Target, the ribonuclease VapC from Pseudomonadota: MIAVVDASVAIKWFLFFRPDEDHADLALKILEETVLGKLKLVQPPHFIAEVAAVLARIKPDEAQDDLLDLLNIERGTVDTPEIHATALELAIRHQHHLFDTLYHAVALHTPGAILITADQRYFDKAKGEGRVILLSDWAPAA

Starting design, a 75-residue minibinder: MNRILERVREYVKENLPVLERELRRLRREGIMSSEEKEEAIRELRSDDGAVEKLLYLLREYPSVAEALKRRAAEQ

Modelled complex:
């Protein structure tokens, strides 16, 4: 399986101990499937910076250590003119931030890829474009 | 080795006394069966099952997360 995860999913890797962090078990299962070679992550270049910005805001004392762990996650990085063009179109069409629509554009331009997001608001806006699912609806293979 | 998953395992080991105490409390109050408590303790002590069991407990028993939060605040 090829997946794109946005910051809403990836941040759960670092917040699993919080009582209100829904579906952290599924987010960690995605990471486990990557280690097992059952899932391949493909990401836009800004992924690391976006997750790091969230960590800097919500857990500044641990953010540097978390960043090192994030940087070590095996993933492909893709950055093409077509991805940027599609991300911009999605941002205009759905009136949504470009840094968020870049994840969906990576999925739309990567054959067999699906965006997994915990952002309900984006999902509701953009589900008609295809290749996006909620983390809560994701299940590991077999 | 994935360092994020290793950190979760280390977190479980560091907090085993808090987790086991809370599981015993849940058993005493009739919220958790003796069999579930014993299985949970066994899995939390293991290298293979600790992560998945912790995440299950956090999802199913809100008081587990509260107990971990209180422990962190005491330090």

The site is a mostly helical face of the target. Its hydrophobic side chains include W13, F14, L26, L28, L31 and V35 on helices, and F16, F17, P19 and I73 on loops. Around them lie the acidic D25, E32, D66 and D69 and the basic K29. The starting binder meets this face mainly with helix 1 (I4, L5, R7, V8, Y11) and helix 3 (L54, L55, L58). Every structure and binding outcome here comes from a prediction model, and none is measured.

Step 1 is N2L+R7Y+L58F. The bottom line is poorer predicted binding than the starting design. Before the changes, binder N2 lies against target L31 and V35, L58 rests on target F17, and R7 forms salt bridges with target D66 and D69, though it also sits near target K59. The variant cannot be placed on the target with confidence, so there are no new contacts to compare. Tyrosine cannot replace the charge pairing of arginine, which is a plausible cost, but the three changes cannot be judged separately.

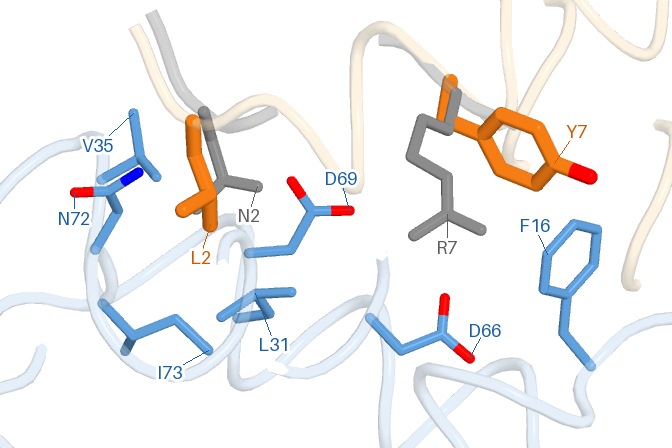
N2L and R7Y near target L31, V35, D66 and D69, with old side chains in gray, new ones in orange and target residues in blue. In every panel, a dashed line is a polar contact in that particular model; some don't hold up in repeat predictions, and the text doesn't count them.

Step 2, L54A+L55V+L58Q, likely makes the binder neither tighter nor looser. The three helix 3 leucines together cover target F16, F17, D25 and L28. Afterwards A54 only grazes F17, V55 keeps just D25, and Q58 brushes F16 and F17. Giving up this much hydrophobic contact at no clear cost suggests that helix 3, as it first sits, is not the main anchor. The starting design remains the working design.

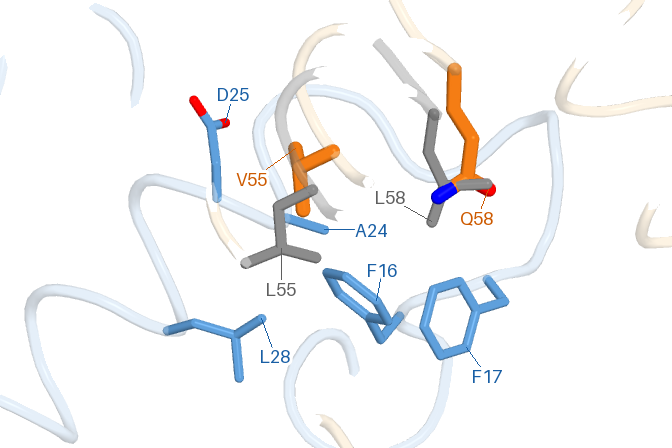
L55V and L58Q beside target F16, F17, D25 and L28.

Step 3 is L55Q, and the computed verdict is a gain. Binder L55 lies against target F16, D25 and L28, whereas the glutamine rests on target A24. Elsewhere, binder V51 picks up D25 and L28, and binder R9 forms a salt bridge with target E32. The benefit may come from this resettling of the interface more than from the glutamine's own contact. L55Q enters the working design.

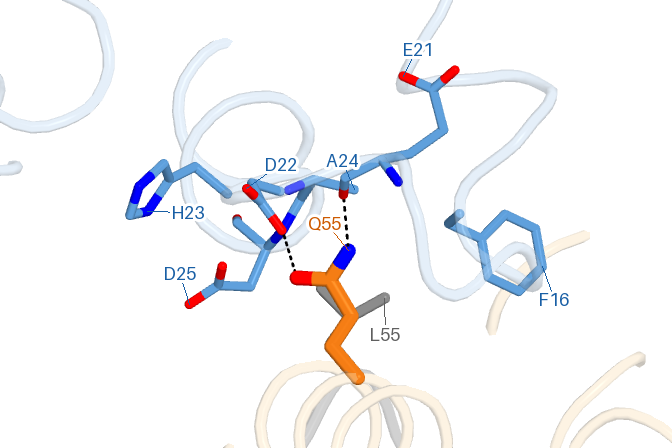
L55Q near target F16, A24 and D25, with the old binder laid onto the new pose.

Step 4, N2S+I4L+A65W, is predicted to bind about as well as the working design. Binder I4 sits among target W13, F14, L31, D69 and I73, and leucine, of equal size but branched differently, keeps all except I73. S2 only skims V35, where the asparagine makes firm contact, and binder L5 loses target L28. On helix 4, the large W65 extends the contact with target P19 to F17 and R18. Gains and losses may cancel, and none of the changes is kept.

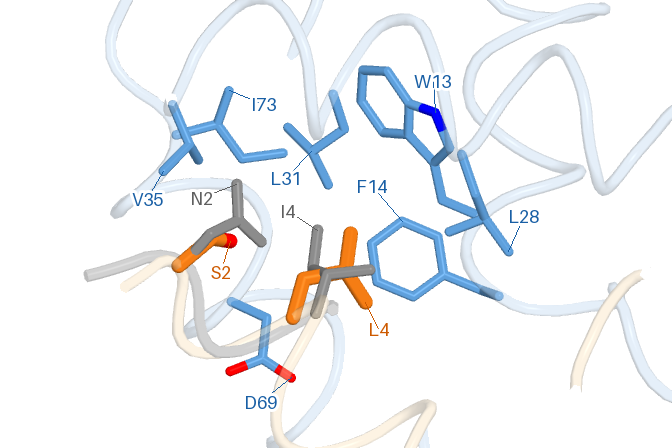
I4L and N2S beside target W13, F14, L31, V35 and I73.

Step 5 is E52S, and it leaves predicted binding essentially unaffected. Binder E52 lies against target D25, putting two negative charges close together. Serine removes that repulsion and forms a hydrogen bond to D25. The chemistry looks better matched, but it brings no clear benefit in this pose, so the working design keeps E52.

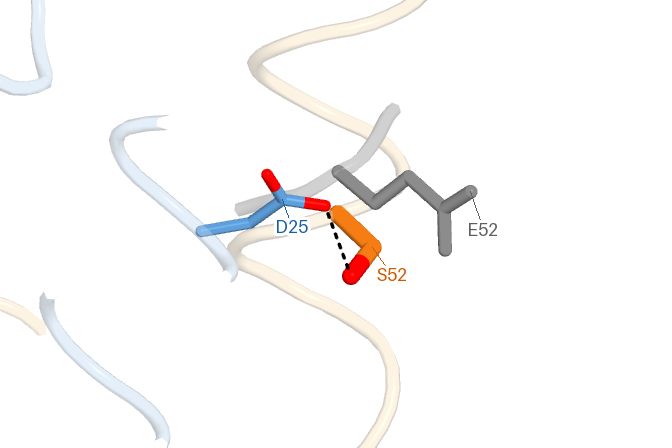
E52S next to target D25.

Step 6, E66R, is expected to make the binder neither tighter nor looser. Neither residue at binder position 66, on helix 4, holds a lasting contact with the target, so the reversed charge has no evident partner. The change is set aside.

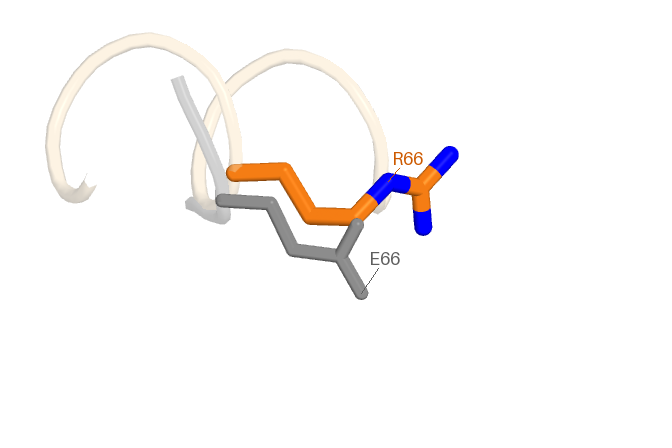
E66R, with no target residue close enough to be drawn.

Step 7 is R27E+E52S+Q55L, and the modelled verdict is a gain. The pose shifts. S52 now forms its hydrogen bond with target E32, away from D25, and the restored L55 lies along target D25, L28 and K29, where the glutamine rests on A24. Binder N2 gains target L31, L5 gains V35 and L58 gains D25. The R9 salt bridge goes, as do the contacts of L5 with L28 and V51 with D25. Position 27 stays off the target throughout.

E52S alone is neutral, and Q55L undoes an earlier gain, so the benefit seems to depend on the combination and its new pose. No single change can claim it. All three are carried forward.

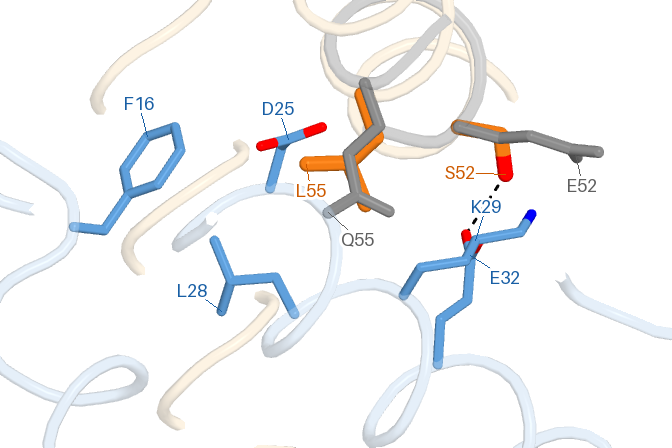
Q55L and E52S near target D25, L28, K29 and E32, with the old binder laid onto the new pose.

Step 8, R3Y+L55F+L58A, is predicted to bind far worse than the working design. Binder R3 only grazes target D69, and the tyrosine lies against target N72 instead. F55 keeps D25 and L28 but trades K29 for F16 and A24. Alanine at 58 gives up the leucine's hold on F16 and D25. The S52 hydrogen bond also disappears, along with the contacts of binder L5 with target V35 and binder R59 with target L26. A larger side chain at 55 beside a smaller one at 58 may unseat helix 3, though R3Y could share the blame.

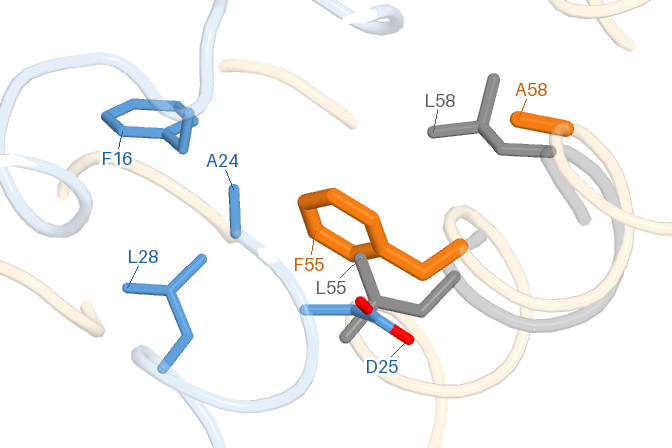
L55F and L58A near target F16, A24, D25 and L28, with the old binder laid onto the new pose.

Step 9 is V18T+S52D+L55F, and the bottom line is poorer computed binding. Binder position 18 is clear of the target before and after. D52 swaps the hydrogen bond to E32 for a salt bridge with target K29, while F55 again leaves K29 and reaches A24. Helix 4 gains contacts, L68 with target P19 and K69 through a salt bridge with target D20. However, binder L5 loses V35, L58 loses D25 and R59 loses L26. Both variants carrying F55 lose the V35 and L26 contacts, which casts suspicion on the aromatic ring without isolating it. The working design stands.

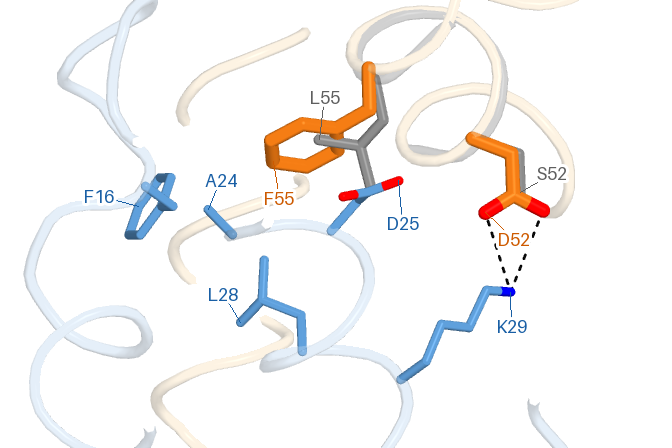
L55F and S52D near target A24, D25, L28 and K29, with the old binder laid onto the new pose.

Step 10, L54Y, likely makes the binder tighter than the working design. Binder L54 touches target F16, yet the tyrosine holds no stable contact with the target at all. Instead, binder R7 comes to lie against F16. The effect may be indirect, perhaps through how helices 1 and 3 fit together, but the contacts do not fully explain it. L54Y joins the working design.

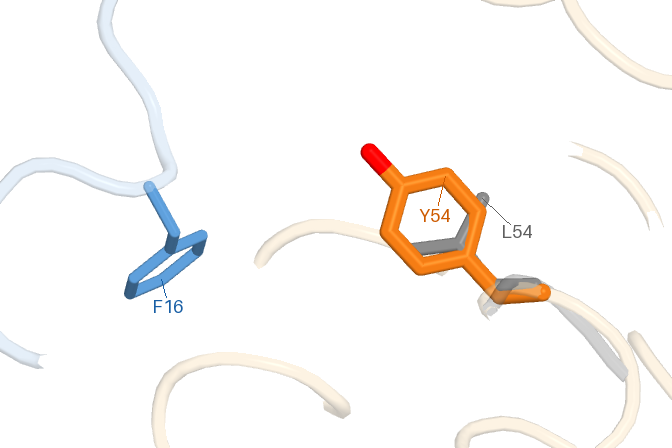
L54Y beside target F16.

Step 11 is R59F, and the predicted verdict is a loss. Both side chains rest on target L26 from binder helix 3, so the contacts offer no explanation. Arginine may suit this edge better because its flexible stem can cover a leucine while its charged tip stays in water. R59 is retained.

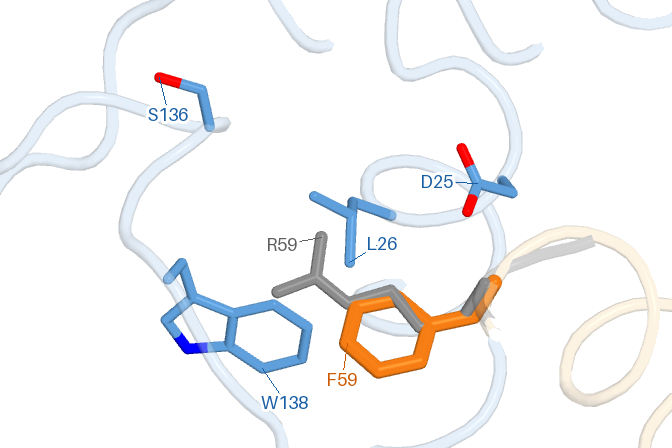
R59F near target D25, L26, S136 and W138.

Step 12, L5A, is expected to bind far worse than the working design. Binder L5 spans target L31, E32 and V35 along the face of one helix, and with alanine the model finds no reliable placement for the binder. A methyl group is presumably too short to fill that surface. Because the change is made alone, it is good evidence that L5 is an anchor.

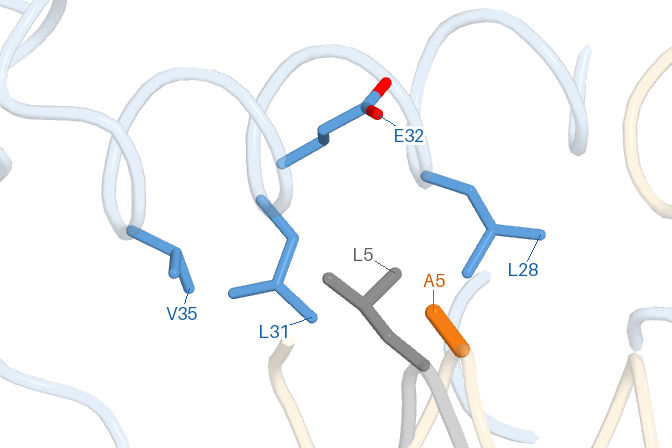
L5A facing target L28, L31, E32 and V35.

Step 13 is A65K, and modelled binding comes out about the same. Binder A65 has no lasting contact in the working design. The longer lysine rests on target P19 and forms hydrogen bonds to the backbone of P19 and E21. Such bonds to a loop may do little more than replace bonds to water, and the change is not kept.

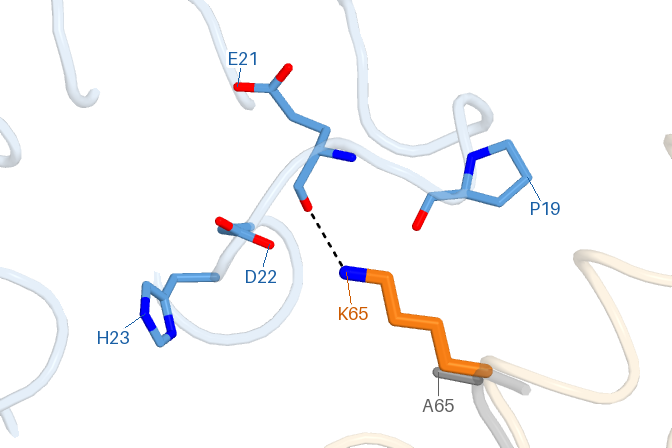
A65K beside target P19, E21, D22 and H23.

Step 14, R21E, likely leaves the binder neither tighter nor looser. Binder position 21 is on helix 1 but away from the interface with either side chain, which fits the indifference to its charge. R21 stays.

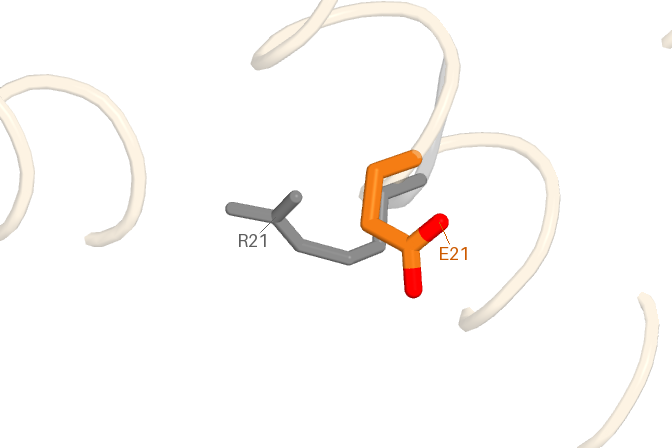
R21E, with no target residue near enough to be shown.

Step 15 is K69R, and the computed verdict is neutral. Lysine and arginine at this helix 4 position both lie against target P19. One long, positive side chain appears to serve as well as the other, and K69 is kept.

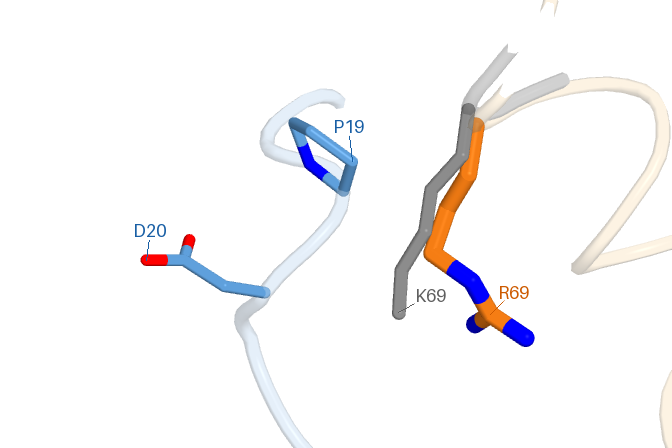
K69R next to target P19 and D20.

Step 16, I4V+K13E+M32I, is predicted to bind worse than the working design. Binder positions 13 and 32 are off the target before and after. Valine, one carbon shorter than isoleucine, keeps target W13, F14 and L31 but no longer reaches D69 or I73, and binder R7 ends up near the like charge of target K59. An underfilled pocket at position 4 is the most direct reading, although the other two changes could act on the binder's fold. None is adopted.

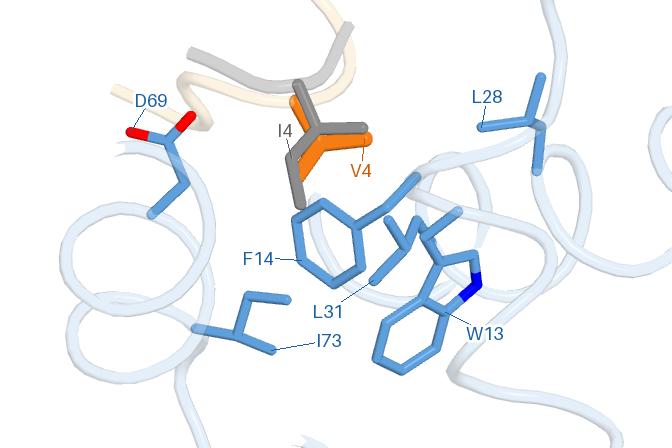
I4V among target W13, F14, L31, D69 and I73.

Step 17 is S34E, and it leaves expected binding unaffected. Binder position 34 lies on helix 2, and neither serine nor glutamate engages the target from there. The working design is unchanged.

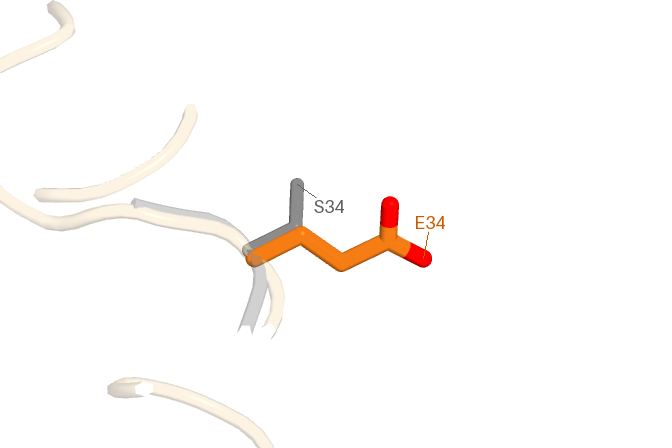
S34E, with no target residue within drawing range.

The best design overall is the one reached in step 10. It differs from the start by R27E+E52S+L54Y, with position 55 back at leucine. It is predicted to bind far better than the starting design, and its interface is modelled with confidence.

Final design: MNRILERVREYVKENLPVLERELRRLEREGIMSSEEKEEAIRELRSDDGAVSKYLYLLREYPSVAEALKRRAAEQ

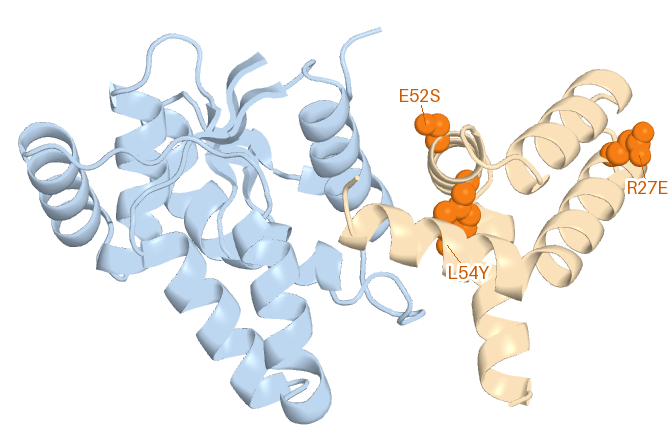
The whole final complex, with the target in pale blue, the binder in pale orange and the side chains that differ from the start as orange spheres.

The predictions favor a binder anchored by full-sized aliphatic side chains on helix 1. Leucine at 5, across target L31, E32 and V35, has the clearest support. Isoleucine at 4 fills the pocket around target W13, F14, L31, D69 and I73, and leucine appears tolerable there. Binder R7 supplies a positive charge for target D66 and D69, although it is never changed alone. V8 and Y11 cover target F16, together with L28 and F17 respectively, and remain untested.

On helix 3, the predictions favor a small hydrogen-bonding serine at 52 toward target E32, in combination with leucine at 55 along D25, L28 and K29. They also favor tyrosine at 54, despite its lack of direct contact, and arginine at 59 over target L26. They argue against alanine at 5 and phenylalanine at 59 and, less certainly, against valine at 4, loss of the charge at 7 and phenylalanine at 55. Extra contacts around target P19 bring no clear predicted gain, nor do the single charge changes tried away from the interface.